# Nanobody edits against Leptospira ferrous iron transport protein A

Target, ferrous iron transport protein A: MSKEFFVLSELPKDARGEIIEMKRESISDSFITELLELGLFPGANFKVLDKIESLGKMIVLTNGTKIGLRLLDCRFISVKVLEVDHS

Starting nanobody, numbered sequentially along the chain: DVQLVESGGGLVQAGGSLRVSCAASGRTSILSIMGWFRQAPGKEREFVAAINRNSGSTYYADSVKGRFTISRDSAKNTVYLQMNSLKPEDTAVYYCAAMTMDDDEGLPHEELYLYWGQGTQVTVSS

Structure prediction before any mutation:
């Protein structure tokens, strides 16, 4: 697989990545503003702490802060997976 | 980093009133919903009330509707729970909790609240 770009909702627990863009045609301006205030902006690094599929949520860590997101919205956030040391 | 500190718990007679407070400090701009859960001895922690800091909308568990009022003071990053017509079954540790995203459907689900206070004891005697 040479795929380097994903949407955030595709990533598993413990994955690390970088925000590339938000697909503005698919999400509201108010939601984009909210993401930026939470520290999820293009260039920001993150780690997936959990996916709670029964509630449709994803928990991410960015810049020392835990943030809850809806999985449905995470489909519109383009990310780059960062290489992770095997462990 | 975000910290939540409750205050105002105590002993009160049934039918009485008490106000508990939750002060948020640190990176509070990331908090969208703040609320209260409670846990009585031997019981699961349960949702009580929440306020959306952005819209001002309030939400209550059925067991407290009409008796409890949640409010905020955004200048001090403080949320209040005014508890009126208290009953012995309201006896519990009351926890302040906060969520980072607006999610009205997630309100009663404690696993979505990522920041928690240490709790304050409320005891209602008959």
């Amino acid at each position: 697989m040479s795929k380097e770009f994903f949407v955030l909702s595709e990533l598993p627990k413990d994955a690390r990545g970088e925000i590339i863009e938000m697909k503005r045609e698919s999400i509201s301006d108010s939601f984009i503003t909210e993401l930026l205030e939470l520290g999820l902006f293009p260039g920001a690094n993150f780690k997936v702490l959990d996916k709670i599929e029964s509630l449709g949520k994803m928990i991410v860590l960015t810049n020392g802060t835990k943030i809850g997101l809806r999985l449905l919205d995470c489909r519109f956030i383009s990310v780059k997976v960062l290489e992770v040391d095997h462990s | 980093d975000v910290q939540l500190v409750e205050s105002g718990g105590g002993l009160v007679q049934a039918g009485g009133s008490l106000r508990v407070s939750c002060a948020a400090s640190g990176r509070t701009s990331i908090l969208s919903i703040m609320g209260w859960f409670r846990q009585a001895p031997g019981k699961e922690r349960e949702f009580v009330a929440a306020i959306n800091r952005n819209s001002g909308s309030t939400y209550y568990a059925d067991s407290v509707k009409g008796r409890f009022t949640i409010s905020r003071d955004s200048a001090k990053n403080t949320v209040y729970l005014q508890m009126n017509s208290l009953k012995p079954e309201d006896t519990a540790v009351y926890y302040c909790a906060a969520m980072t995203m607006d999610d009205d459907e997630g309100l009663p689900h404690e696993e979505l609240y990522l920041y928690w206070g240490q709790g304050t004891q409320v005891t209602v005697s008959s």

All structures and binding outcomes here were computed, and none were measured.

## Round 1: L112D+Y115D

In the binder's CDR3, L112 lay against target L55 and K57, and Y115 hydrogen-bonded to the backbone of target K66. Were the binder to take on L112D+Y115D, the predicted result would be a loss of binding.

The variant had no reliable pose, possibly because a carboxylate suits the greasy target L55 poorly. The starting design remained the template, the best design so far.

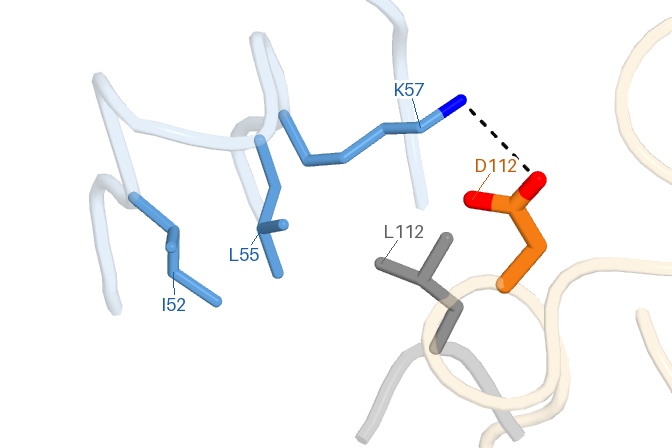
L112D near target I52, L55 and K57, with the old side chain gray, the new one orange and target residues blue. Each close-up shows one of several predicted models, with close polar atoms joined by dashes; the description keeps to bonds found in a majority of the models.

## Round 2: M101L+Y115R

CDR3 residue M101 rested on target G68 and L69, while Y115 bonded to the target K66 backbone. After M101L+Y115R, the binder showed a predicted gain in affinity over the template.

L101 kept methionine's contacts and also reached target K57 and R70, and R115 preserved the hydrogen bond. Branched leucine may have filled the site better, though neither edit was tested alone. Both entered the template.

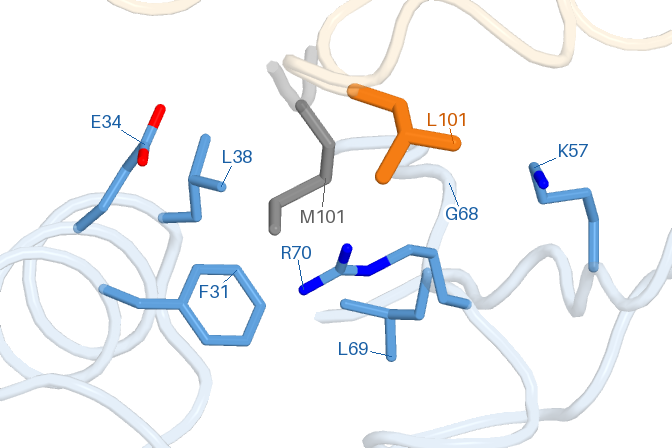
M101L among target L38, K57, G68, L69 and R70.

## Round 3: H109L

H109, in CDR3, leaned on target L55. With H109L, binding to the target dropped sharply, per the model.

No dependable pose emerged, and the edit was discarded. Although the partner was hydrophobic, histidine's flat shape or polar nitrogens may have mattered, perhaps in shaping the loop.

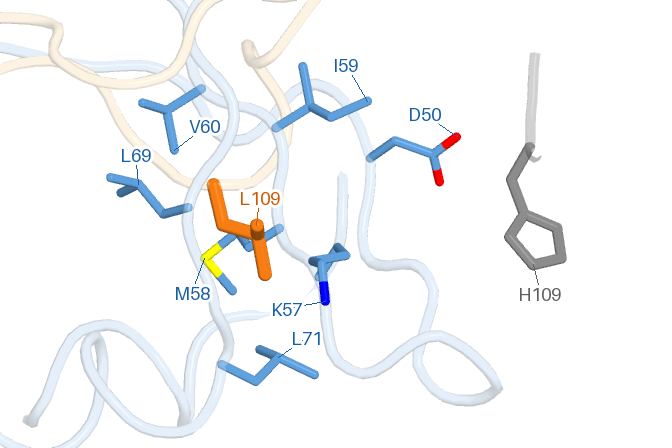
H109L laid onto the earlier design's pose, near target K57, I59 and L69.

## Round 4: D103E

In the template, CDR3 residue D103 formed salt bridges with target K57 and R70. What happened to predicted binding with D103E was that it went down.

E103 kept both bridges and added packing against target R70, so the contacts did not explain the loss. The longer, more flexible side chain may have cost more to hold in place. D103 stayed.

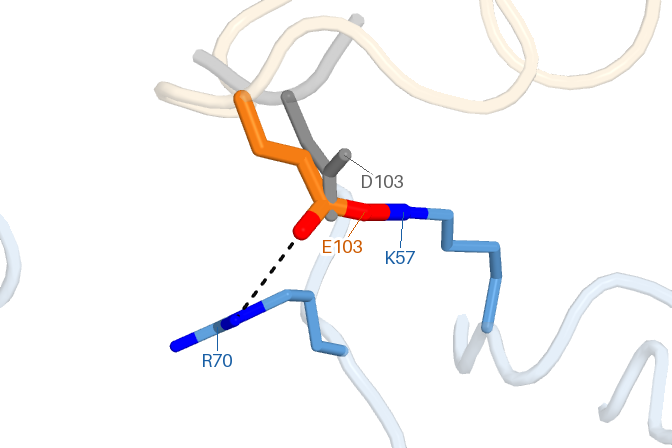
D103E beside target K57 and R70.

## Round 5: S32K

S32, in CDR1, had no consistent contact with the target. Here S32K raised predicted binding.

K32 only grazed target E34, so the gain may have come from loose attraction between opposite charges. The edit joined the template.

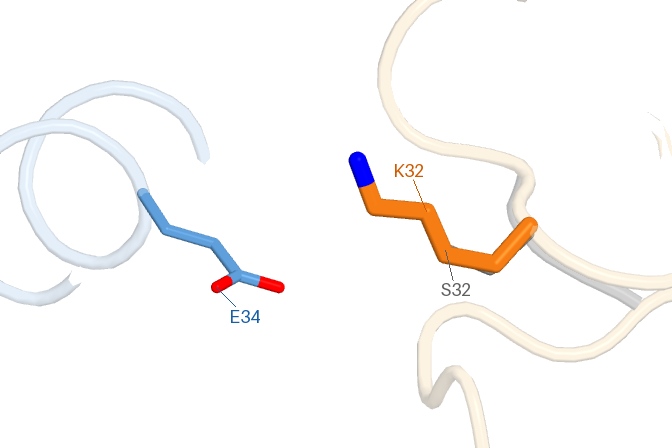
S32K beside target E34.

## Round 6: D102N+L112M

In CDR3, the backbone of D102 hydrogen-bonded to target R70, and L112 sat against target L55 and K57. Were the binder to adopt D102N+L112M, the expected result would be weaker binding.

M112 kept leucine's partners, but N102 lost steady contact. Removing a negative charge near target R70 was a plausible cause, though methionine could also have contributed. Neither edit was kept.

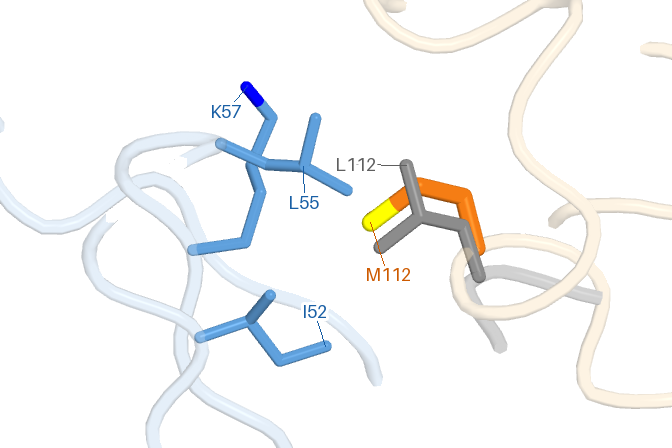
L112M near target I52, L55 and K57.

## Round 7: S29N+E111W

CDR1 residue S29 hydrogen-bonded to target E37, and CDR3 residue E111 lay across target I52 and L55. After S29N+E111W, the binder showed a large loss in predicted affinity relative to the template.

N29 lost the bond, while W111 reached no new partners despite its bulk. Either change could have been responsible, and both were dropped.

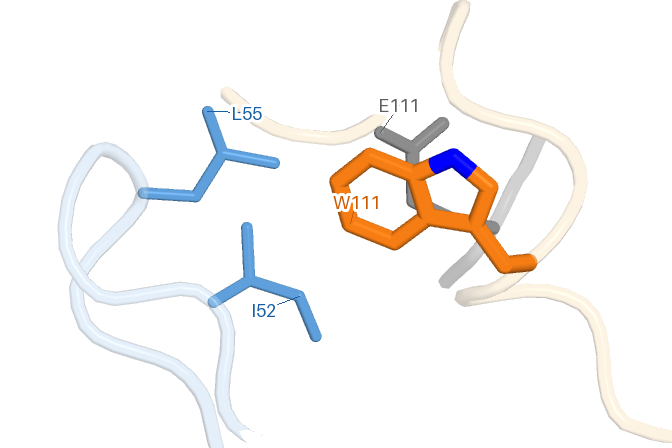
E111W beside target I52 and L55.

## Round 8: L101R+R115I

Binder L101 nestled against target K57, G68 and L69, and R115 bonded to the target K66 backbone. With L101R+R115I, modelled binding fell steeply.

The variant could not be placed with confidence. Arginine at 101 would have brought positive charge close to target K57 and R70, a likely source of repulsion, though R115I may have shared the blame. The template was unchanged.

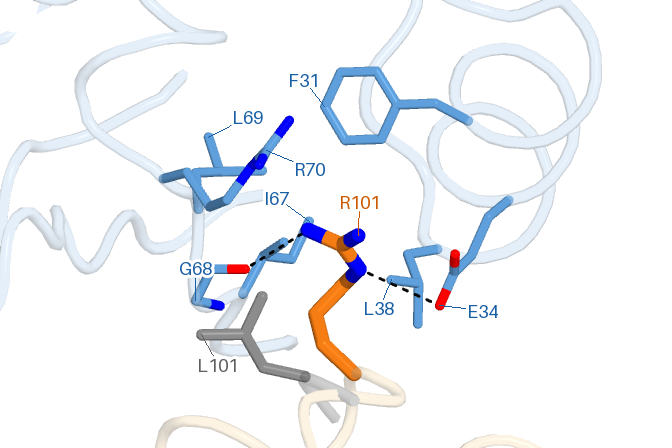
L101R among target L38, I67, G68, L69 and R70.

## Round 9: S29T

Binder S29 made a hydrogen bond to target E37. What happened to predicted binding with S29T was that it stayed about level.

T29 merely brushed target E37, suggesting that the bond was dispensable and that its loss alone did not explain round 7. Serine was retained.

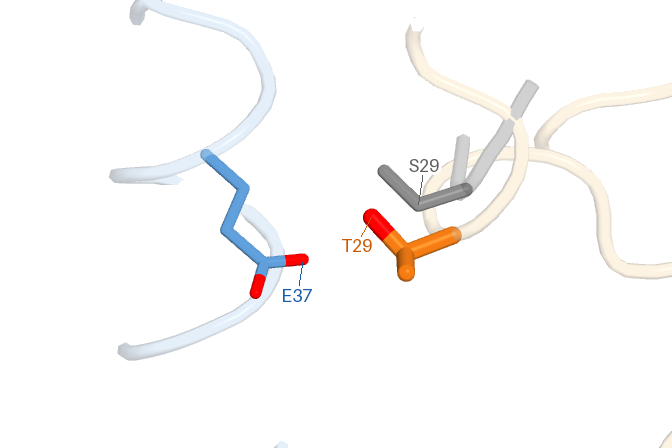
S29T beside target E37.

## Round 10: L101R+L112M

Binder L101 contacted target K57, G68 and L69, and L112 contacted target L55 and K57. Here L101R+L112M lowered predicted binding greatly.

No reliable pose was found, and the pair was set aside. M112 had held its contacts in round 6, whereas both variants carrying R101 lacked a clear pose. That pointed to the arginine, although it was never tested alone.

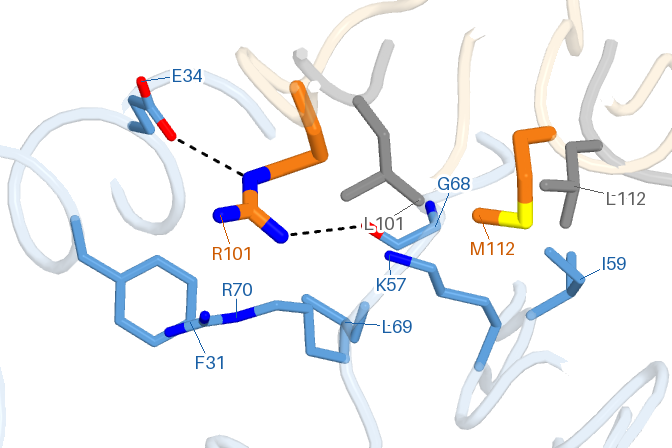
L101R+L112M near target K57, I59, G68, L69 and R70.

## Round 11: G106D

G106, in CDR3, made no lasting contact with the target. Were the binder to take on G106D, the predicted result would be an improvement in binding.

D106 formed a salt bridge with target K57, while binder D103 stopped packing against that lysine but kept its own bridge. A second carboxylate probably complemented this basic patch, and replacing glycine may have steadied the loop. D106 entered the template.

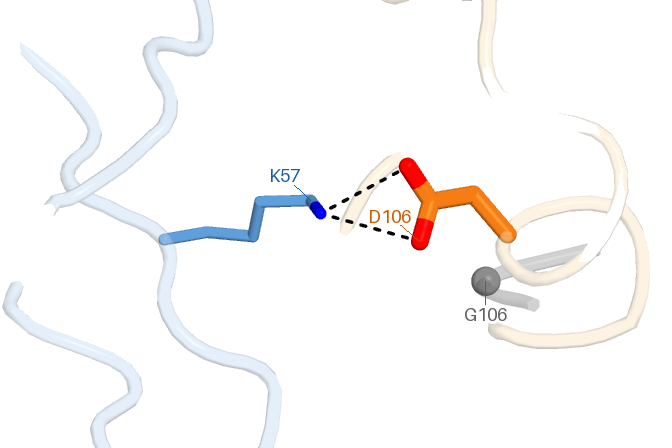
G106D beside target K57.

## Round 12: M99L+L107Y

Neither M99 nor L107, both in CDR3, touched the target consistently. After M99L+L107Y, the binder showed rough parity with the template in predicted affinity.

The new side chains also stayed clear of the target, which likely explained the small effect. Elsewhere, binder L101 gained contact with target R70, and binder T100 lost contact with target L38. The edits were not carried forward.

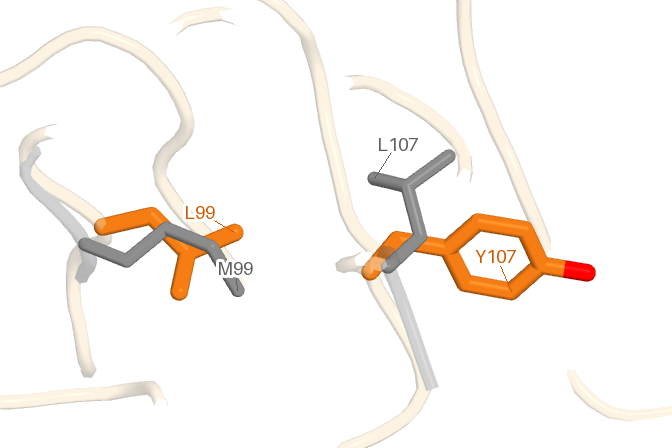
M99L+L107Y, with no target residue close enough to draw.

## Round 13: R115L

Binder R115 hydrogen-bonded to the backbone of target K66. With R115L, binding held roughly steady, per the model.

L115 made no steady contact, so the bond apparently contributed little. This hinted that position 101 mattered more than 115 in rounds 2 and 8. R115 stayed.

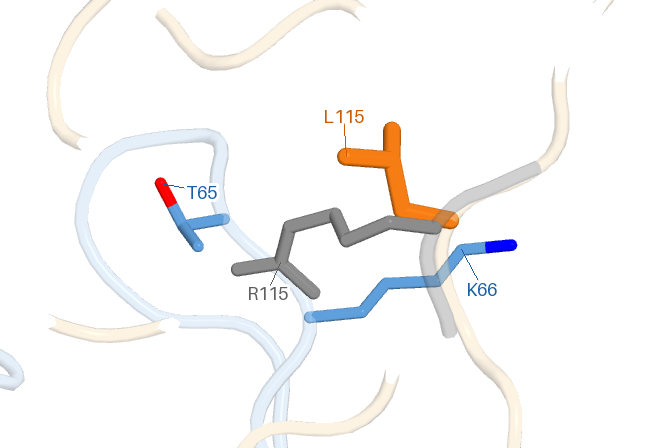
R115L near target T65 and K66.

## Round 14: D106P

Binder D106 formed a salt bridge with target K57. What happened to predicted binding with D106P was that it went far down.

P106 had no regular target contact. Proline removed the charge and may also have forced the loop into an unsuitable shape. The template kept D106.

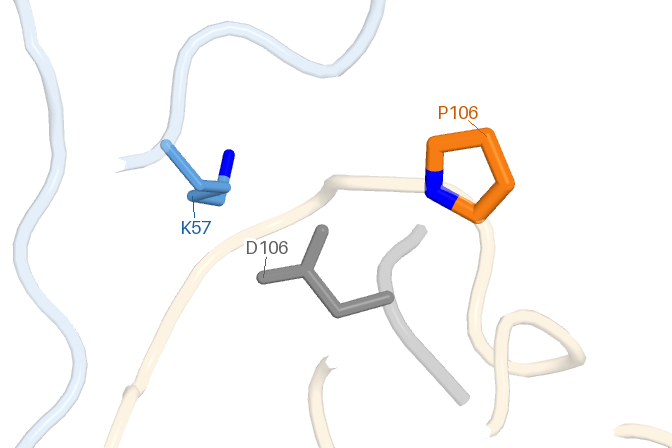
D106P near target K57.

## Round 15: L112V+R115P

Binder L112 pressed on target L55 and K57, and R115 bonded to the target K66 backbone. Here L112V+R115P lowered predicted binding.

V112 only skimmed target I52 and L55, P115 lost the bond, and binder L114 slipped off target I67. New contacts from binder R27, K32 and L101 to target T65, E34 and R70, respectively, did not compensate. Valine may have been too short, or proline may have displaced its neighbor. Both edits were dropped.

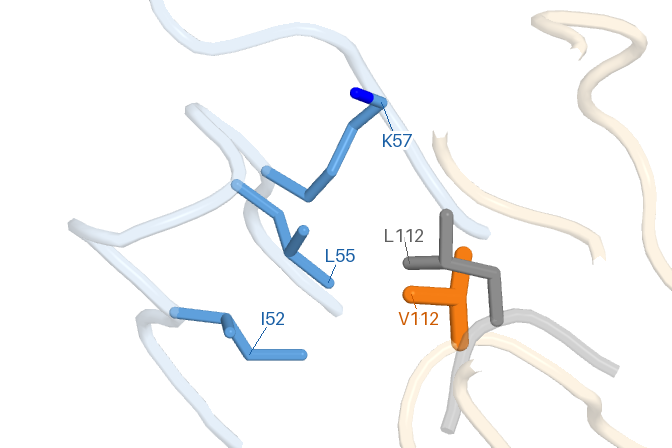
L112V near target I52, L55 and K57.

## Round 16: D103S+D106E

Binder D103 formed salt bridges with target K57 and R70, and D106 with target K57. Were the binder to take on D103S+D106E, the predicted result would be a large loss of binding.

E106 kept its bridge and also packed against target K57, but S103 made only glancing contact with target R70. Losing the charge at 103 was the likelier cause, though the edits were not separated. The template stood.

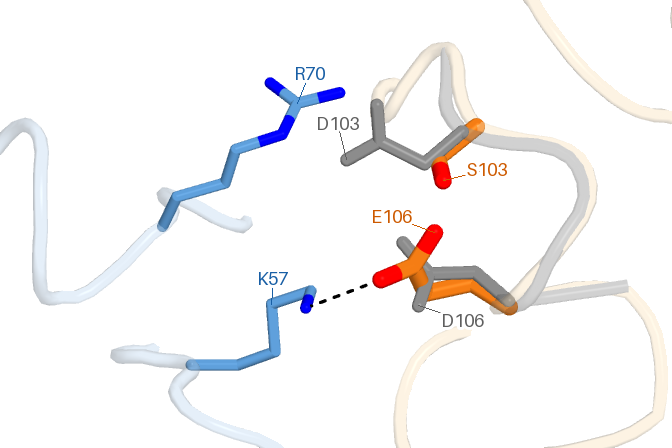
D103S+D106E beside target K57 and R70.

## Final design

The best design came from round 11 and carried S32K+M101L+Y115R+G106D. It was predicted to bind far better than the starting nanobody, with moderate confidence in the modelled interface.

Final sequence: DVQLVESGGGLVQAGGSLRVSCAASGRTSILKIMGWFRQAPGKEREFVAAINRNSGSTYYADSVKGRFTISRDSAKNTVYLQMNSLKPEDTAVYYCAAMTLDDDEDLPHEELYLRWGQGTQVTVSS

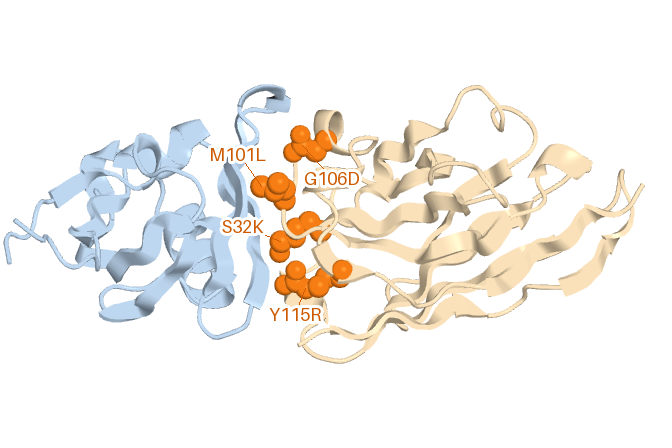
The final complex, with the target pale blue, the binder pale orange and side chains that differ from the start as orange spheres.

## What the predictions favored

CDR3 carried most of the interface. The predictions favored aspartates at binder 103 and 106 against the target's basic K57/R70 patch, and leucine at 101 over target G68 and L69. Binder H109, E111 and L112 covered the target's I52/L55 surface, and no variant replacing any of them did better. Binder L114 on target I59, K66 and I67, and I30 and T100 on target L38, supplied further packing but were never edited. In CDR1, lysine was preferred to serine at 32, near target E34.

Binder positions 29, 99, 107 and 115 tolerated at least one substitution each. The predictions argued against glutamate at 103, proline at 106 and leucine at 109. On evidence from paired edits only, they also discouraged arginine at 101, removing the charge at 102 or 103, and a shorter or acidic side chain at 112.